The target was the TipAS antibiotic-recognition domain-containing protein.

Target sequence: MKPILSRPQLNYTKAKTKFEDRAKVLEKKIEETQKLQEITEEVMEGLVLETGFHDAYVALTQAENELIEWSRVTMKHEKEYKDNKEAIDNFYSNVNASPELRAQLINLAMKVR

Starting binder sequence: MKRKINAELFAKAVRYIYAYRTGKKPGEVSEEEFEEGKRQYEEMKEEDEKNGGPSERRRFLFNLLLEFLLIRELFERRRR

Computed backbone of the complex, before any changes:
Amino acid sequence: MKPILSRPQLNYTKAKTKFEDRAKVLEKKIEETQKLQEITEEVMEGLVLETGFHDAYVALTQAENELIEWSRVTMKHEKEYKDNKEAIDNFYSNVNASPELRAQLINLAMKVR
Amino acid sequence: MKRKINAELFAKAVRYIYAYRTGKKPGEVSEEEFEEGKRQYEEMKEEDEKNGGPSERRRFLFNLLLEFLLIRELFERRRR
């Protein structure tokens, strides 16, 4: 039996897959375009948009934000949260201050049942 | 803007960011690649200051390069 993902967990998973796909498309397009012309900043701006990488990047970031918030709300119903309220609240308050902490929170949020 | 960008470095940055953001193991970033990334970042920053700030499209490229540099620094700290 596969674990059932919540809607935020499923949306994050889909956004992550799309981001991976668009990043690979962009990388390939950069390499192909470089063989045909000099890539200026303006050309690169166009490639980022036309490959869908920009949109996928924004969508992943939004899905991450929603997943983190869902996990915070879900955590408030846990016995562990009630026993460790101050420490857990502080952990979530600092999420935007550290990319490493943000990544750790996303990994933890994907483990919430 | 008519400014050149190091396309090979930028493609590497995209790969590195993608690996980090998706929980995969990124390839290595040589000291030469890291220093080139810093040079590109500083050039873009200096040009934007002369021009009163970046456009939205240019800001996205600038932020990607910055993210690449920050992620590389995080990996170097973890290896200590």

Nothing was measured experimentally; all structures and binding effects were computational predictions.

## Round 1

The binder replacement Arg3→Gln was predicted to diminish binding severely. In the N-terminal loop, Arg3 had engaged target Glu41 through a backbone hydrogen bond, packing and a salt bridge. The variant could not be placed reliably, so the lost charge was only a plausible cause. The starting sequence remained the working design.

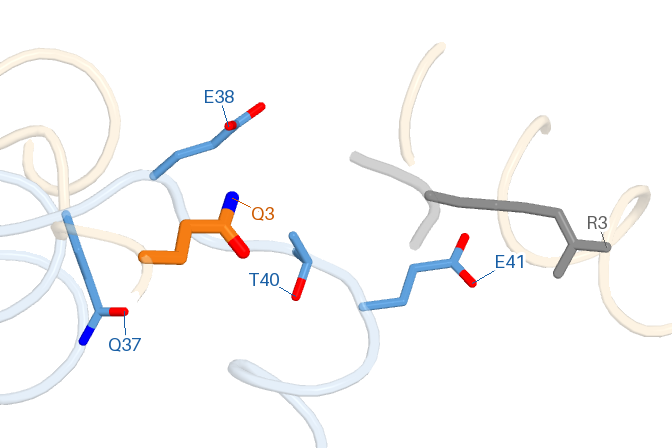
Arg3→Gln overlaid on the earlier pose, with the old side chain gray, the new one orange and target Gln37, Glu38, Thr40 and Glu41 blue. Only one of the repeated predictions is pictured each time, with dashes for its possible hydrogen bonds; a bond that most other predictions lack is treated as absent in the text.

## Round 2

Glu8→Pro/Arg57→Leu was expected to enhance affinity and was carried forward. In helix 1, Pro8 rested against target Gln34, which glutamate had only grazed. In helix 3, Leu57 preserved arginine's packing with target Glu45 and Leu49 and added His54, suggesting that a compact nonpolar side chain suited this patch. Binder Tyr20 also gained a hydrogen bond to the backbone of target Pro99. This round alone could credit neither replacement.

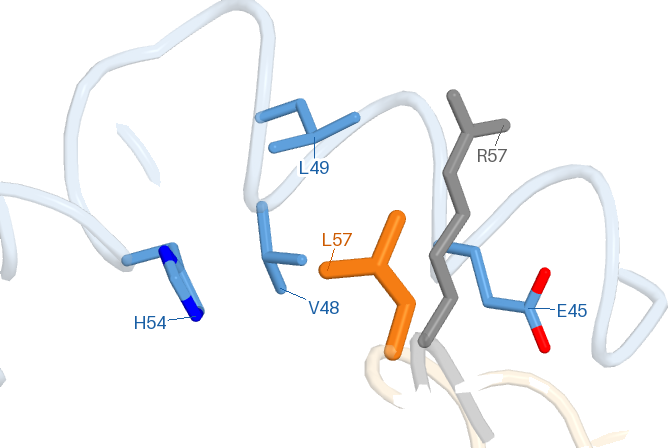
Arg57→Leu beside target Glu45, Val48, Leu49 and His54.

## Round 3

Arg15→Glu/Leu61→Val was far inferior by the score and was discarded. Arg15 in helix 1 had formed a salt bridge with target Glu27, while Leu61 in helix 3 had lain against target Met44, Glu45 and Val48. No dependable pose emerged; charge reversal, valine's shorter reach or both could have been responsible.

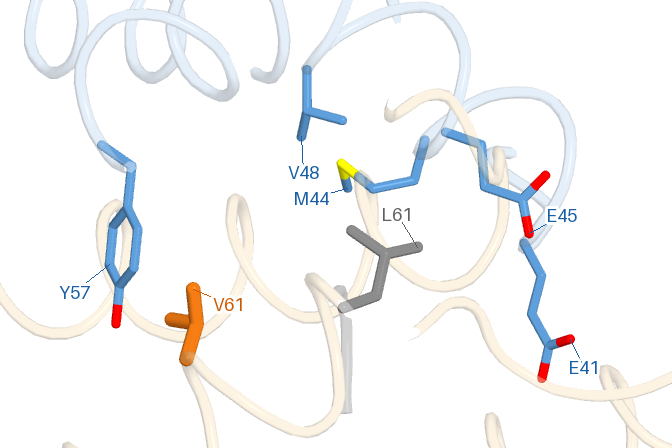
Leu61→Val overlaid on the earlier pose, near target Met44, Glu45 and Val48.

## Round 4

Leu74→Ala/Glu76→Arg, in helix 3, was predicted to be neutral and was not retained. Alanine gave up most of leucine's contact with target Glu100, although binder Ile71 now met target Pro99. Position 76 made no persistent contact with either charge, which probably explained its tolerance.

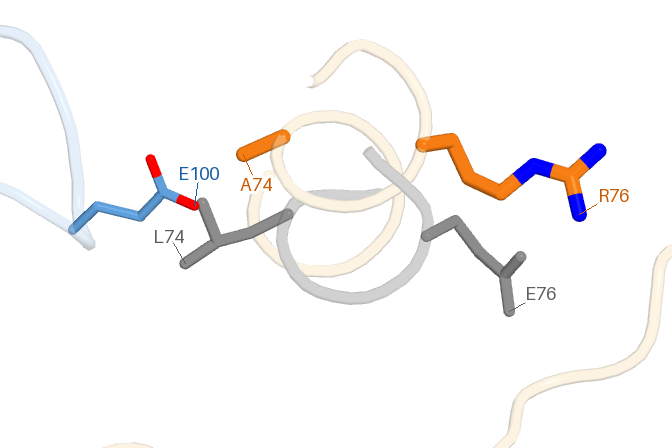
Leu74→Ala/Glu76→Arg shown with target Glu100.

## Round 5

Tyr18→Glu was predicted to boost binding and entered the working design. This helix 1 position still touched target Phe19, Glu20 and Ala23 but lost Lys24, while binder Arg15 gained packing with target Ala23 and Lys24. Removing the bulky ring may have let Arg15 settle closer. The new carboxylate's own contacts did not explain the gain, since it lay near the like charge of target Glu20.

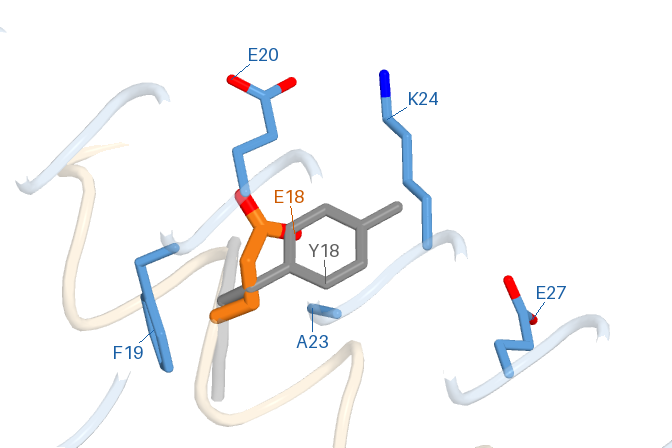
Tyr18→Glu among target Phe19, Glu20, Ala23, Lys24 and Glu27.

## Round 6

Lys2→Asn/Arg15→Glu was expected to reduce affinity sharply and was rejected. Loop residue Lys2 had touched target Thr40, and Arg15 had paired with target Glu27. The modelled complex was too uncertain to interpret, but suspicion fell on the charge reversal shared with round 3.

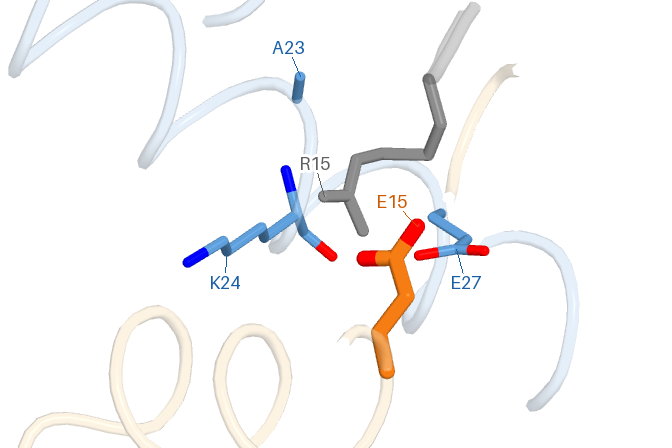
Arg15→Glu overlaid on the earlier pose, facing target Ala23, Lys24 and Glu27.

## Round 7

On its own, Arg15→Glu was predicted to be strongly deleterious. The binder adopted a different pose, in which Glu15 had no lasting contact to replace those of arginine with target Ala23, Lys24 and Glu27. Repulsion from Glu27 was a likely cause, and this replacement could have accounted for rounds 3 and 6. Arg15 was kept.

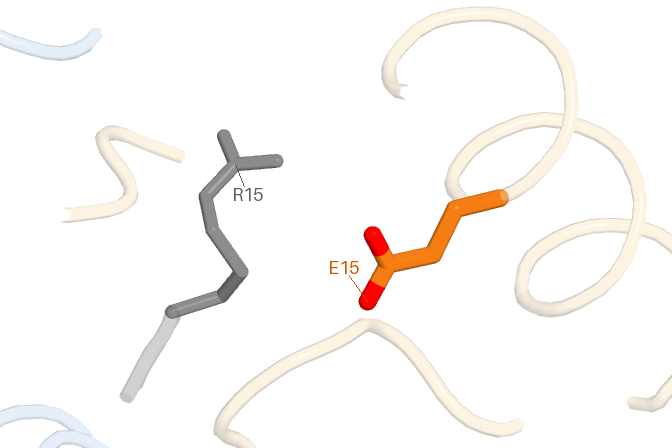
Arg15→Glu with the old binder overlaid on the new pose and no target residue close enough to draw.

## Round 8

Lys24→Arg left predicted binding essentially unchanged and was not adopted. The loop lysine had formed a salt bridge with target Glu20, whereas arginine scarcely reached it, suggesting that this pairing contributed little.

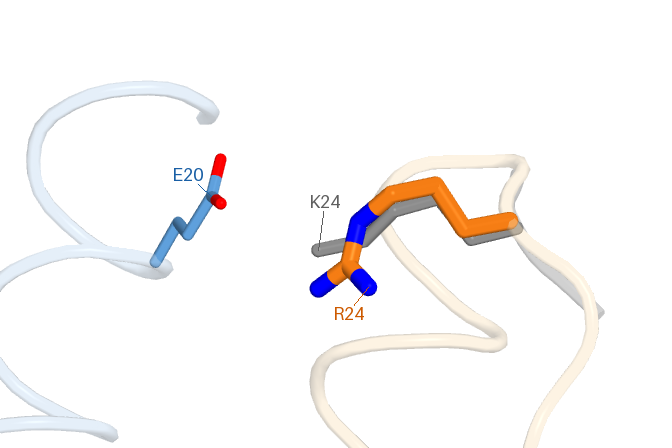
Binder Lys24→Arg near target Glu20.

## Round 9

Ala7→Leu/Arg21→Lys, in helix 1, was predicted to diminish binding greatly and was dropped. Ala7 had sat against target Ile39. Arg21 had contacted target Phe19 and Leu60, hydrogen-bonded to Tyr57 and Thr61, and formed a salt bridge with Glu64. Lysine may have been unable to sustain this guanidinium network, or leucine may have crowded Ile39; the paired replacements and an unreliable pose left the cause open.

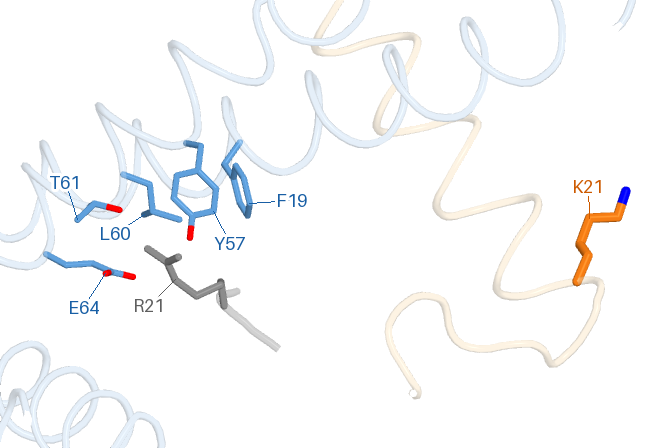
Arg21→Lys overlaid on the earlier pose, amid target Phe19, Tyr57, Leu60, Thr61 and Glu64.

## Round 10

By the score, Arg58→Ala was comparable to the working design, which stayed as it was. This helix 3 position exchanged a salt bridge with target Glu41 for a backbone hydrogen bond to target Glu45, and binder Tyr20 gained packing against target Pro99. The bridge was apparently dispensable or compensated for.

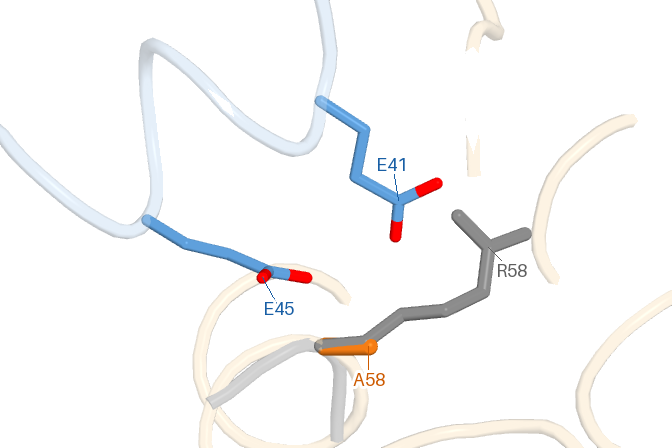
Arg58→Ala beside target Glu41 and Glu45.

## Round 11

Ala11→Glu was expected to reduce affinity drastically and was set aside. The alanine methyl in helix 1 had fitted against target Ile30. A larger, charged group probably could not be accommodated on that hydrophobic surface, although no trustworthy pose was available to confirm this.

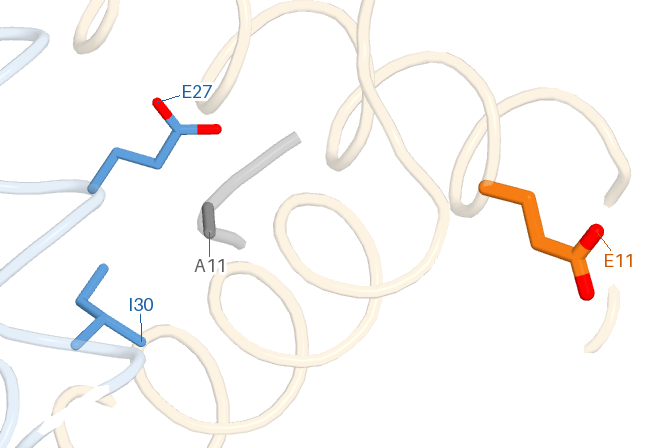
Ala11→Glu overlaid on the earlier pose, by target Glu27 and Ile30.

## Round 12

The reversion Pro8→Glu was predicted to be neutral. Contact with target Gln34 became marginal again at no evident cost, which pointed to Leu57 as the main source of the gain in round 2. Pro8 stayed in the working design.

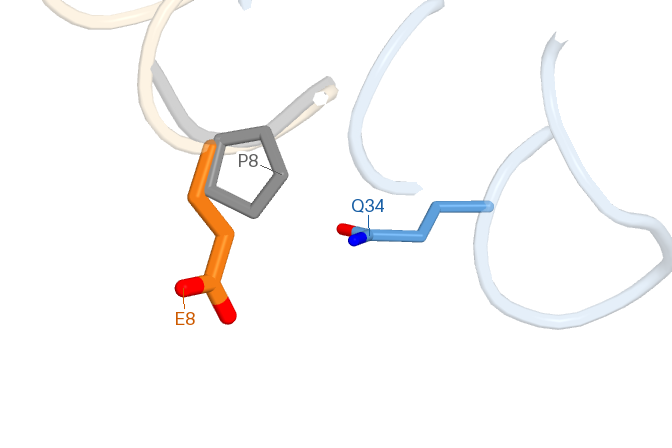
Pro8→Glu next to target Gln34.

## Round 13

Lys2→Asn/Leu70→Glu was expected to have little effect on affinity and was not kept. Asparagine touched target Thr40 as lysine had, and position 70 in helix 3 made no sustained target contact in either form. This further implicated Arg15→Glu in round 6.

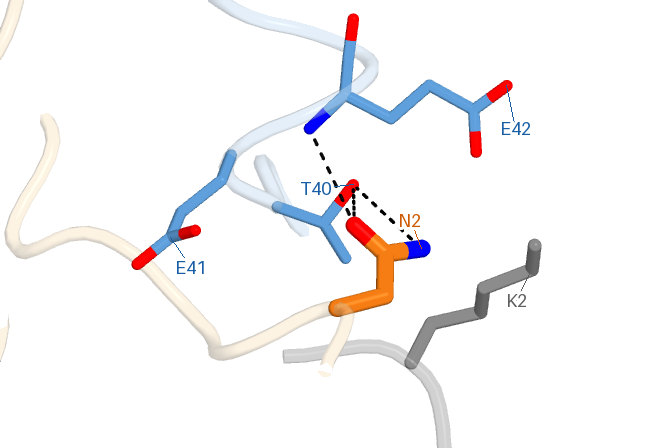
Lys2→Asn alongside target Thr40, Glu41 and Glu42.

## Round 14

Leu74→Trp was neither superior nor inferior by the score, so leucine remained. Both side chains leaned on target Glu100, and binder Tyr20 gained packing with target Pro99. Together with round 4, this suggested that size mattered little at position 74.

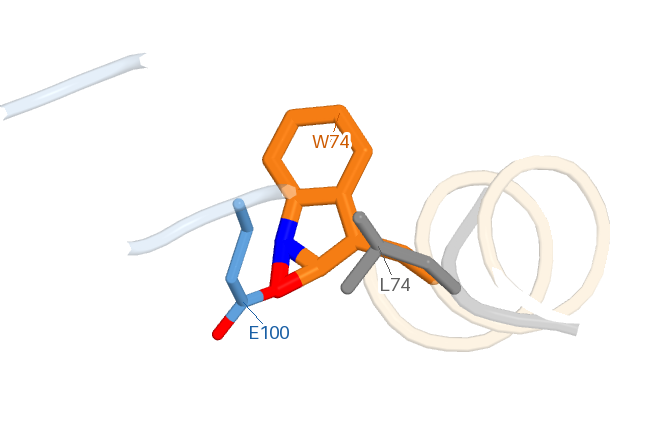
Leu74→Trp shown with target Glu100.

## Round 15

Val14→Ala was predicted to be highly deleterious and was rejected. Valine had projected from helix 1 into a hydrophobic patch formed by target Ala23, Leu26 and Phe53. The variant's placement was uncertain, but removing two methyl groups plausibly left this site underfilled.

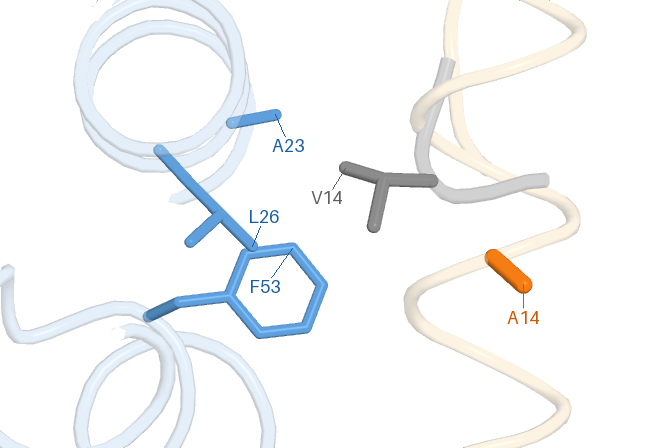
Val14→Ala overlaid on the earlier pose, with target Ala23, Leu26 and Phe53.

## Round 16

Glu18→Arg proved markedly inferior by the score and was discarded. Arginine gained a salt bridge with target Glu27 but lost target Phe19, which both tyrosine and glutamate had touched. The pose shifted, costing the packing of binder Lys4 and Arg15 against target Glu38 and Ala23, respectively, and the backbone hydrogen bond between binder Ile5 and target Ile39. Arg18 may have competed with Arg15 for Glu27, pulling the binder out of register.

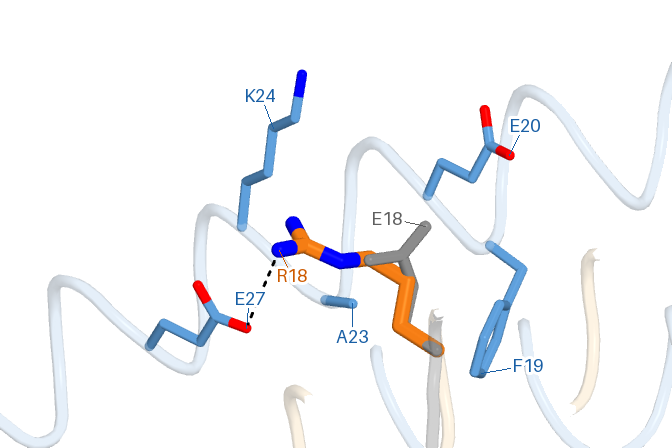
Glu18→Arg among target Phe19, Glu20, Ala23, Lys24 and Glu27.

## Round 17

For Ile5→Leu/Arg78→His, the predicted effect was neutral, and neither replacement was retained. Leu5 kept the loop's backbone hydrogen bond to target Ile39 and its packing with Thr40, Glu41 and Met44, losing only the packing with Ile39. In helix 3, His78 substituted a hydrogen bond for arginine's salt bridge and packing with target Glu100. Both apparently preserved enough of the original interactions.

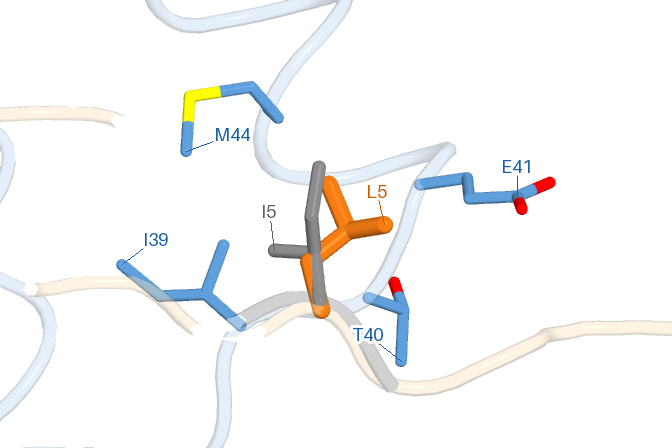
Ile5→Leu beside target Ile39, Thr40, Glu41 and Met44.

## The final design and the target's preferences

The best design carried Glu8→Pro/Tyr18→Glu/Arg57→Leu. It was far superior to the start by the score, and its interface was predicted with confidence.

Final binder sequence: MKRKINAPLFAKAVRYIEAYRTGKKPGEVSEEEFEEGKRQYEEMKEEDEKNGGPSELRRFLFNLLLEFLLIRELFERRRR

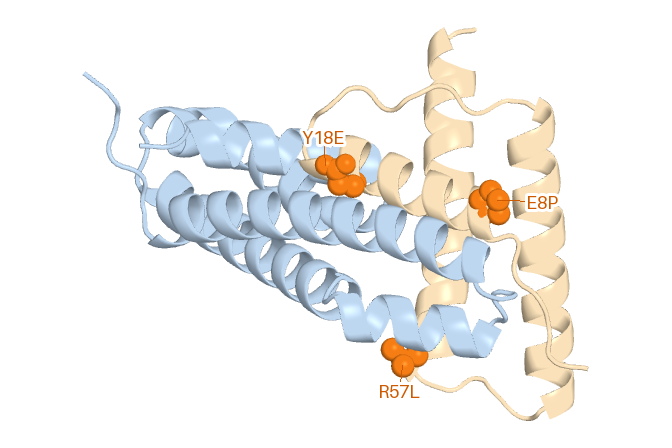
The final complex, with the target pale blue, the binder pale orange and the side chains of Glu8→Pro/Tyr18→Glu/Arg57→Leu as orange spheres.

The predictions favored a closely fitted binder helix 1, with a small Ala11 against target Ile30, a branched nonpolar Val14 against target Leu26 and Phe53, and a positive Arg15 opposite target Glu27. At binder position 18, glutamate was preferred to tyrosine and arginine. Binder Ala7 and Arg21 also appeared worth preserving, although they were only changed together.

In the binder's N-terminal loop, the models favored Arg3 and showed backbone hydrogen bonds to target Ile39 and Glu41. Arg3 no longer formed its salt bridge in the final model, so charge might not have been its whole contribution. Helix 3 offered hydrophobic Leu57, Phe60, Leu61 and Leu64 to the target surface from Met44 to Tyr57, though Phe60 and Leu64 were never varied.

Binder positions 2, 8, 24, 58, 70, 74, 76 and 78 tolerated the side chains tried, and position 5 accepted leucine. The predictions argued against glutamine at 3, acidic residues at 11 or 15, a smaller side chain at 14, and arginine at 18, where an added salt bridge came with a shifted interface.